Designing an antibody Fv against a DUF2829 domain-containing protein

The target was a DUF2829 domain-containing protein from Bacillota, possibly a single domain of it: MGMNFAEALKVMKQGGKVKLPSWGGYWYWDKEKETVMIQCRPQGSEKGELLDIRETKMVEYTLLNVASNEWMLAE

The starting binder had a heavy chain (HC) and a light chain (LC), each numbered sequentially: VH: DVQLQESGPSLVKPSQTLSLTCSVTGDSVTSDYWSWIRKFPGNRLEYMGYVGYKGRTLYNPSLKSRISITRDTSKNQYYLDLNSVTTEDTATYYCANEQFMYWGQGTLVTVSA VL: DIVLTQSPATLSVTPGNSVSLSCRASQSVGIFLHWYQQKSHESPRLLIKYAWTRASGIPSRFRGRGRGTRFRLSINSVETEDFGMYFCQQRDESPATFGGGTKLEIK

Computed backbone of the complex, before any changes:
Amino acid sequence: MGMNFAEALKVMKQGGKVKLPSWGGYWYWDKEKETVMIQCRPQGSEKGELLDIRETKMVEYTLLNVASNEWMLAE
Amino acid sequence: DVQLQESGPSLVKPSQTLSLTCSVTGDSVTSDYWSWIRKFPGNRLEYMGYVGYKGRTLYNPSLKSRISITRDTSKNQYYLDLNSVTTEDTATYYCANEQFMYWGQGTLVTVSA
Amino acid sequence: DIVLTQSPATLSVTPGNSVSLSCRASQSVGIFLHWYQQKSHESPRLLIKYAWTRASGIPSRFRGRGRGTRFRLSINSVETEDFGMYFCQQRDESPATFGGGTKLEIK
């Protein structure tokens, strides 16, 4: 029951949050910045770091995630 | 806790403009896309359009020449104006958010001479 | 506009039994198909989003499946509170459209 990234991106643009199965965090679309933001895994009672996908230093890792067909709703 | 509530007249004469208000509490009208949906007699649902982020709008093409959806950020409300109504516009009108998770209670508007 | 055809129009069931409701799209909508319940004198309630994901607070007896043009909503062990109208909705292409509904009623 996975989606490819094209579907996941459309879900995000419609206000949804998406993740890969092993993640504690998720990706979402920021309407103001018009880009994908990465909400990292929470640490204790604090929310994890919030990252902008456009600023990633881990390009290969990011592209491998984009290539996945296992995207799911983070819910 | 987001809540939406429709308000406006329950009776409108043909050729007039149907005007409704949706009052939003628990969220800012600037932070989501806000829709109007109507349900006709016989249980047919029609998506009418939205107003949303940065004032962007999208209207059902079947209504585009007659519909306007606007917002007032200071009152935290958004509005439906439907021009030149006929008896075929008689329906229950709902407001809802982008994900259709929160709906207003609905308001019946009858168009009758 | 994408036409959604729901069948059957009416489905009679004894509480405790299971049912399956159908929604067929006139063209592929991918996973962008959602299900709503509407009881008499109430607003619609989101049940299933994106073909198979239950909305928050929706009991596990509700399950969605499908992709493309054919979708089903299953209700295992129907409870008396489940009777009412069920609508599918696509949000793949503008304008969003709804199916004509299935009435779930007590047998």

Every structure and binding outcome below is a prediction drawn from a modeled interface, not a measurement.

1. The first candidate changed HC Ser31 to Trp in CDR-H1, where the serine only grazed target Lys31. The interaction with the target was predicted to benefit. Tryptophan lay against target Glu32, probably because its broad ring could cover surface beyond the reach of serine. The substitution was carried forward.

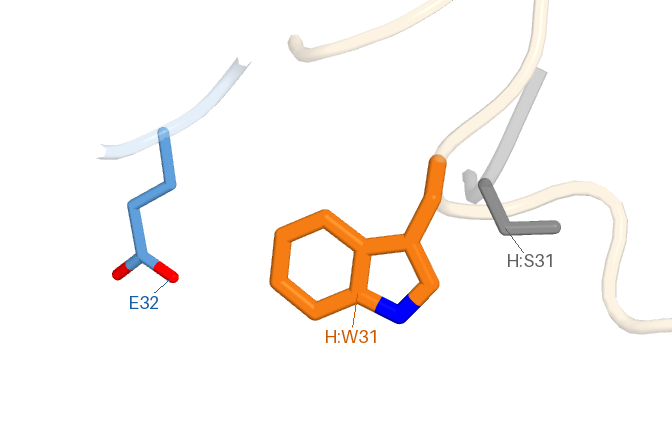
HC Ser31 to Trp beside target Glu32, with the old side chain gray, the new one orange and target residues blue. The close-ups each come from a single predicted structure, whose polar contacts are dashed; the text follows the consensus of the predictions, so the two can differ.

2. HC Glu98 to Leu replaced a CDR-H3 residue that rested against target Gln14 and formed a salt bridge with target Lys31. In a word, the prediction was worse, and by a wide margin. The binder could no longer be placed reliably on the target. Leucine cannot pair with a lysine's charge, which may explain the loss. Glu98 stayed.

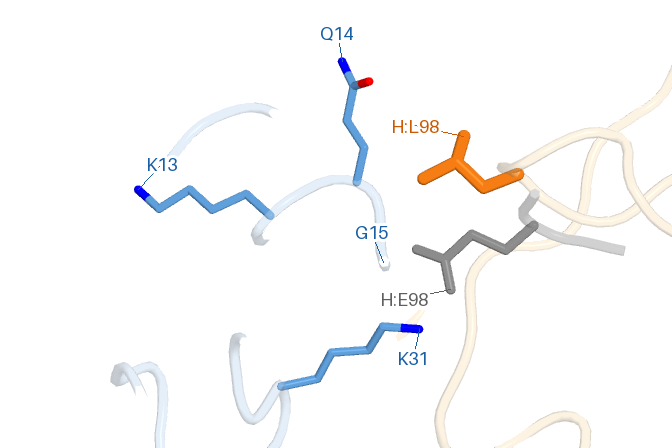
HC Glu98 to Leu, with target Lys13, Gln14, Gly15 and Lys31.

3. HC Tyr53 to Asn altered CDR-H2, where the ring lay against target Lys31 and Glu32. This candidate was expected to bind less strongly than the best design so far. Asparagine only brushed target Lys31 and Glu34. A new salt bridge from HC Lys54 to target Glu34 apparently did not make up for losing the ring's broad contact, and the substitution was dropped.

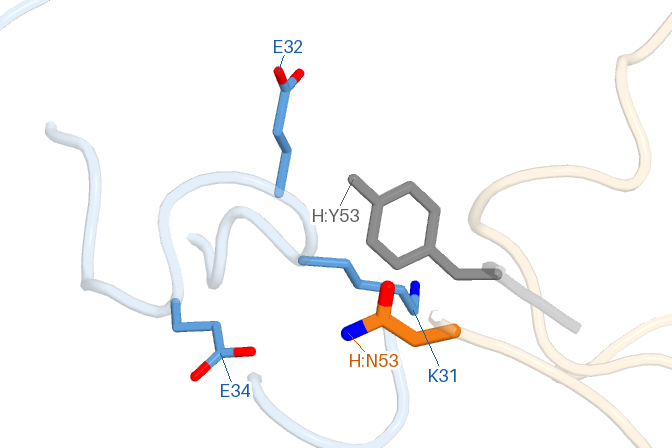
HC Tyr53 to Asn, with target Lys31, Glu32 and Glu34.

4. This candidate combined HC Asp32 to Glu in CDR-H1 with LC Phe32 to Met in CDR-L1. The aspartate formed a salt bridge with target Lys31, and the phenylalanine touched target Glu7, Lys10, Val11 and Gln14. The modeled interaction suffered badly. Glutamate made no lasting contact, and methionine reached only Lys10 and Gln14. Also lost were the LC Lys49 salt bridge to target Glu75 and hydrogen bonds from LC Tyr50 to target Gln14 and from the LC Asp92 backbone to target Lys10. The longer acid, the missing ring or both could have been responsible. Neither substitution was kept.

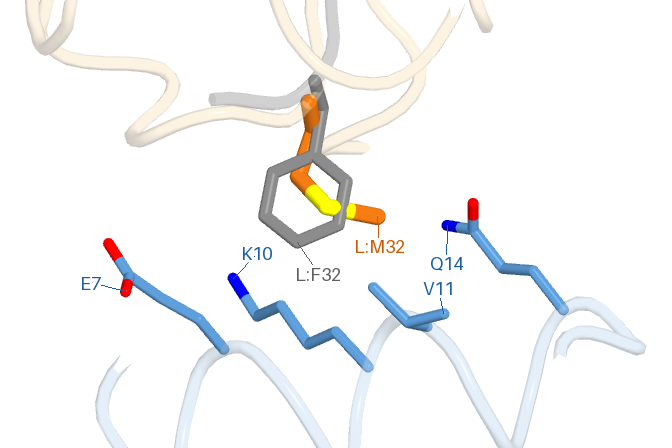
LC Phe32 to Met, with target Glu7, Lys10, Val11 and Gln14.

5. HC Arg56 to Lys changed a CDR-H2 residue that formed a salt bridge with target Glu34. The predicted effect was best summed up as neutral. Lysine kept the positive charge but held no persistent contact with the target, suggesting that this bridge contributed little. Arg56 was retained.

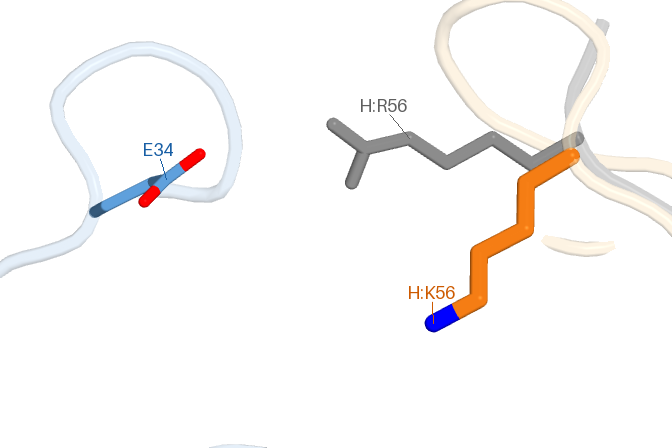
HC Arg56 to Lys, with target Glu34.

6. HC Tyr53 to Arg again replaced the ring that covered target Lys31 and Glu32. With this substitution, the binder was predicted to bind much less strongly. Arginine still touched both residues and even hydrogen-bonded to their backbones, so lost contacts did not explain the result. Together with the asparagine candidate, it suggested a preference for a rigid aromatic ring, and a positive charge near target Lys31 may have added a penalty. Tyr53 stayed.

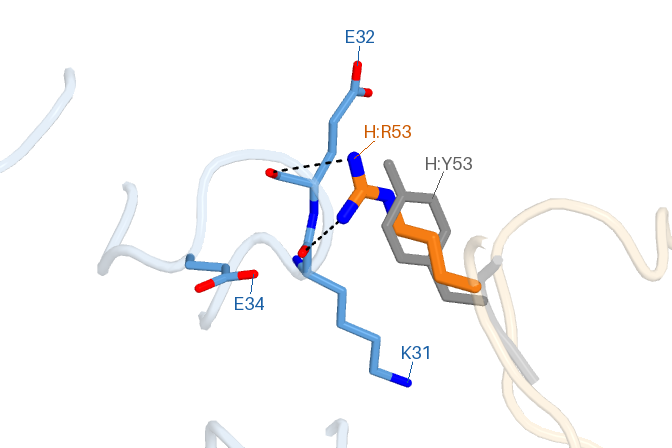
HC Tyr53 to Arg, with target Lys31, Glu32 and Glu34.

7. HC Met101 to Glu in CDR-H3 was paired with LC Gly30 to Ser in CDR-L1. Neither original residue had a consistent contact with the target. The computed interaction benefited. Serine hydrogen-bonded to target Glu7, while the glutamate remained out of contact. HC Gln99 gained contact with target Gly15, although LC Phe32 lost target Val11, and the salt bridges from HC Arg56 to target Glu34 and LC Lys49 to target Glu75 disappeared. The new hydrogen bond was a plausible cause, but neither substitution was tested alone. Both were carried forward.

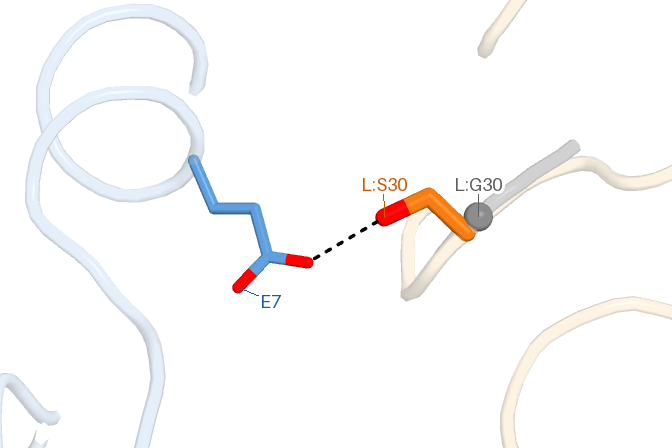
LC Gly30 to Ser, with target Glu7.

8. HC Glu98 to Leu was next combined with LC Phe32 to Ser. The glutamate contacted target Gln14 and Lys31, and the ring lay against target Glu7, Lys10 and Gln14. The verdict of the modeling was much worse, and no reliable binding arrangement emerged. Leu98 alone had done the same in an earlier design, so the result said little about the serine. Both were discarded.

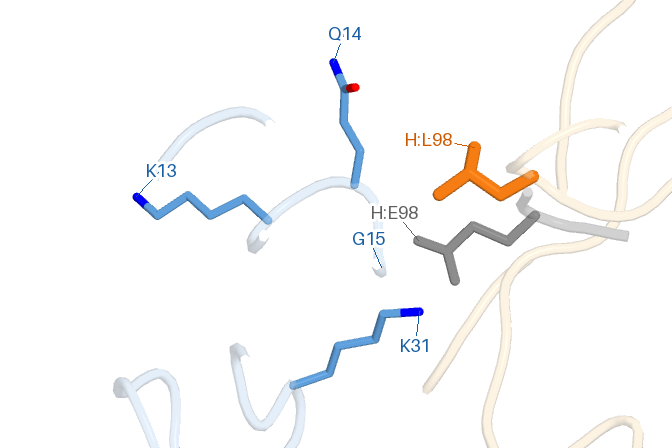
HC Glu98 to Leu, with target Lys13, Gln14, Gly15 and Lys31.

9. LC Arg91 to Val changed a CDR-L3 residue that hydrogen-bonded to target Gln14 through its backbone. The candidate was expected to bind more strongly than the best design so far. Valine preserved that bond, which needs no particular side chain, and LC Phe32 regained contact with target Val11. A compact, uncharged residue may have let the nearby ring settle against the target helix. Val91 was carried forward.

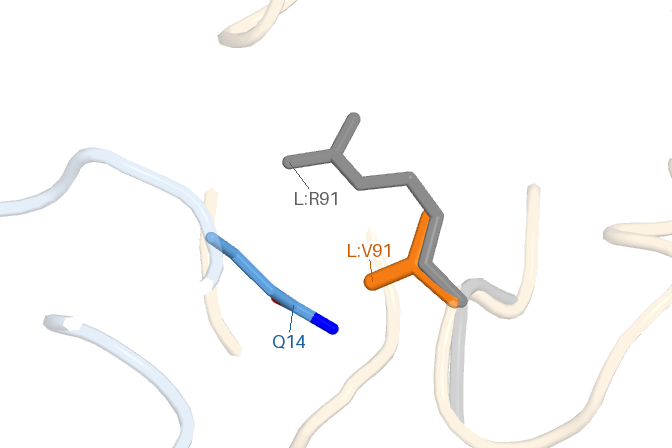
LC Arg91 to Val, with target Gln14.

10. HC Glu98 to Tyr put a ring in place of the acid that touched target Gln14 and paired with target Lys31. The predicted interaction suffered. Tyrosine kept the Gln14 contact, but the salt bridges to target Lys31 from both this position and HC Asp32 were gone, despite a new bond to that lysine from the HC Trp31 backbone. As with leucine, losing the negative charge was the likely cause. Glu98 remained.

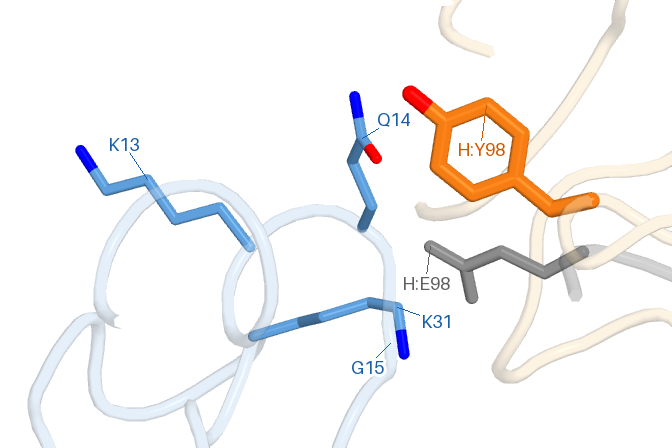
HC Glu98 to Tyr, with target Lys13, Gln14, Gly15 and Lys31.

11. LC Tyr50 to Glu altered a CDR-L2 residue that lay against target Val11 and Leu73 and hydrogen-bonded to target Gln14. The prediction came out far worse. Glutamate still touched Val11 and Leu73, and LC Lys49 also reached that leucine, but the Gln14 bond vanished, as did one from LC Trp52 to the backbone of target Met1. Placing a charge against two hydrophobic residues was probably an added cost. The substitution was dropped.

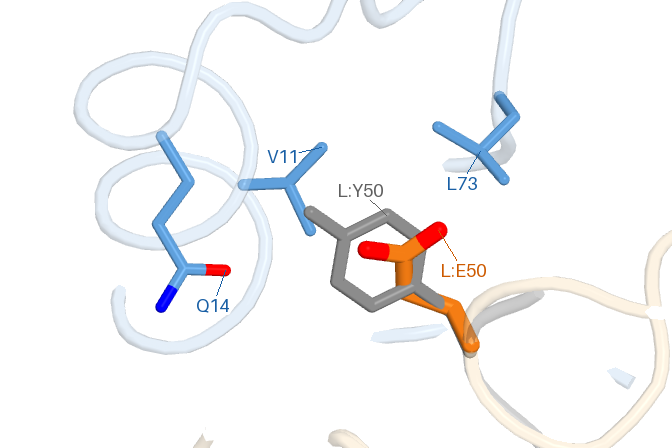
LC Tyr50 to Glu, with target Val11, Gln14 and Leu73.

12. This candidate joined LC Ser30 to Tyr with LC Trp52 to Leu in CDR-L2. Serine hydrogen-bonded to target Glu7, while tryptophan covered target Met1 and Gly2 and bonded to the Met1 backbone. So changed, the binder was predicted to bind far less strongly. Tyrosine merely skimmed Glu7, and leucine, which lacks the indole NH, kept only a nonpolar contact with Met1. Either lost hydrogen bond might have mattered, and their effects could not be separated. Neither substitution was kept.

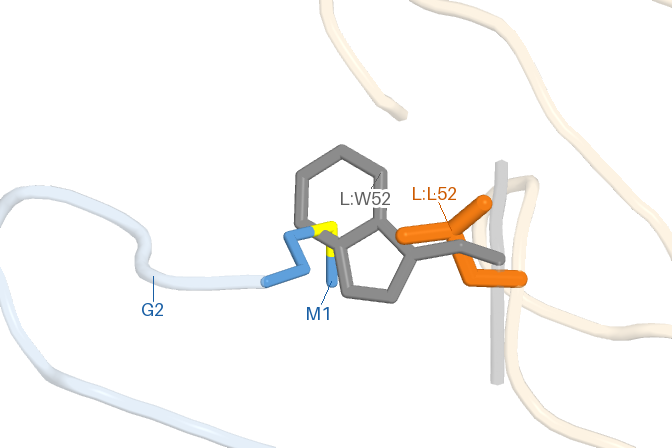
LC Trp52 to Leu, with target Met1 and Gly2.

13. LC Tyr50 to Met offered a flexible, nonpolar chain where the tyrosine touched target Val11 and Leu73 and bonded to target Gln14. The modeled interaction suffered, though less than with glutamate. Methionine kept both hydrophobic contacts, and LC Lys49 again reached target Leu73, but the Gln14 bond was absent. Hydrophobic character seemed to meet only part of this site's needs, and Tyr50 stayed.

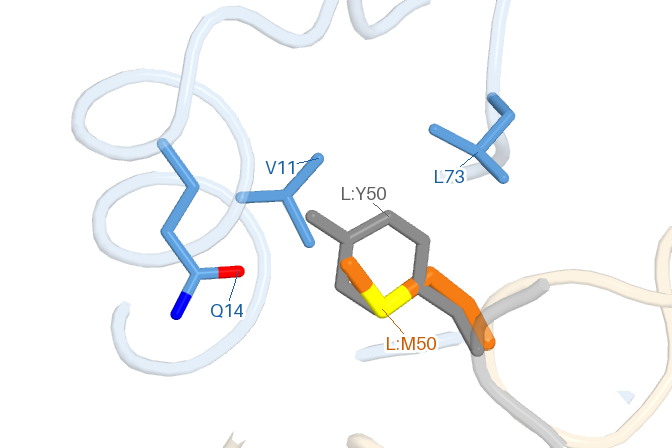
LC Tyr50 to Met, with target Val11, Gln14 and Leu73.

14. LC Ser30 to Asp was combined with LC Phe32 to Tyr. The serine bonded to target Glu7, and the ring rested on target Glu7, Lys10 and Val11. The computed result was, in short, much worse. The binder shifted to a different position, where neither new residue kept a stable contact. Aspartate may have repelled Glu7, or the added hydroxyl may not have fitted against the helix. Both substitutions were discarded.

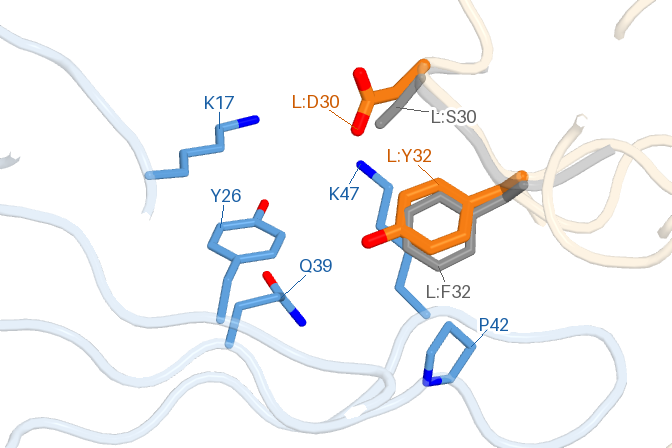
LC Phe32 to Tyr and Ser30 to Asp, with the old binder overlaid on the new pose and target Lys17, Tyr26, Gln39, Pro42 and Lys47 drawn.

15. LC Asp92 to Gly removed a CDR-L3 side chain that formed a salt bridge with target Lys10, to which the residue also bonded through its backbone. The candidate was expected to bind about as strongly as the best design so far. Glycine kept the backbone bond, and LC Lys49 gained contact with target Leu73. The salt bridge therefore appeared dispensable, but with no clear gain, Asp92 was retained.

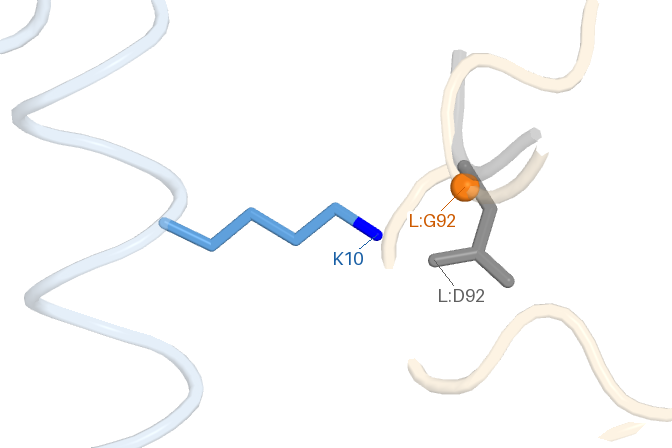
LC Asp92 to Gly, with target Lys10.

16. LC Tyr50 to Phe removed only the hydroxyl from the residue that contacted target Val11, Leu73 and Gln14. The interaction was predicted to suffer. The ring still met Val11 and Leu73, but the Gln14 bond was lost, along with the LC Trp52 bond to the target Met1 backbone, although HC Gln99 gained one to the target Gly15 backbone. All three replacements of Tyr50 had lost the Gln14 bond, which pointed to a real role for the hydroxyl. Tyr50 stayed.

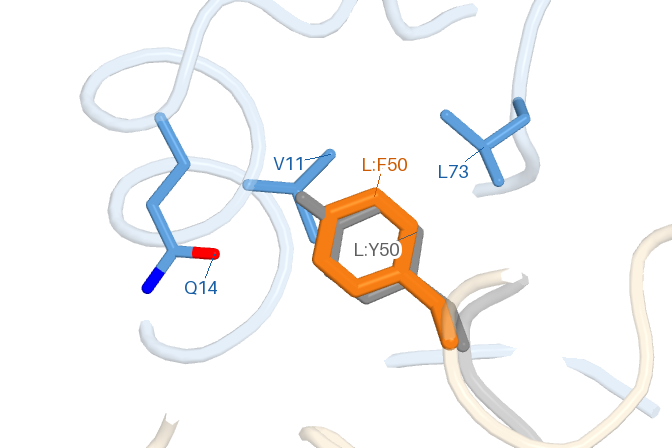
LC Tyr50 to Phe, with target Val11, Gln14 and Leu73.

The best design overall was candidate 9, carrying HC Ser31 to Trp, HC Met101 to Glu, LC Gly30 to Ser and LC Arg91 to Val. It had a confidently modeled interface and was predicted to bind far better than the starting design.

Its sequence was: VH: DVQLQESGPSLVKPSQTLSLTCSVTGDSVTWDYWSWIRKFPGNRLEYMGYVGYKGRTLYNPSLKSRISITRDTSKNQYYLDLNSVTTEDTATYYCANEQFEYWGQGTLVTVSA VL: DIVLTQSPATLSVTPGNSVSLSCRASQSVSIFLHWYQQKSHESPRLLIKYAWTRASGIPSRFRGRGRGTRFRLSINSVETEDFGMYFCQQVDESPATFGGGTKLEIK

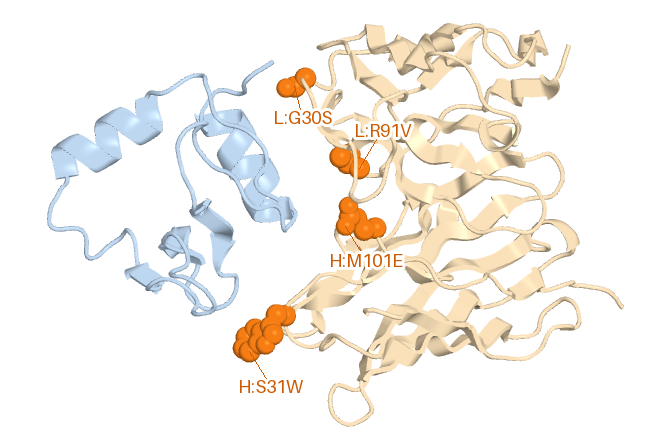
The whole final complex, with the target pale blue, the binder pale orange and the side chains that differ from the start as orange spheres.

At the target's Lys31 and Glu32 loop, the predictions favored an acid at HC 98 to pair with the lysine, with aromatic rings at HC 31 and HC 53 covering the loop. Along the helix from target Glu7 to Gln14, they favored tyrosine at LC 50, whose ring met target Val11 and Leu73 while its hydroxyl reached Gln14, and compact valine over arginine at LC 91. Support for HC Asp32, HC Glu101, LC Ser30, LC Phe32 and LC Trp52 was less direct, since each was varied only in a pair. The salt bridges from HC Arg56 and LC Asp92 appeared optional. The predictions argued against removing the charge at HC 98, putting asparagine or arginine at HC 53, or giving up the hydroxyl at LC 50, above all in exchange for an acid.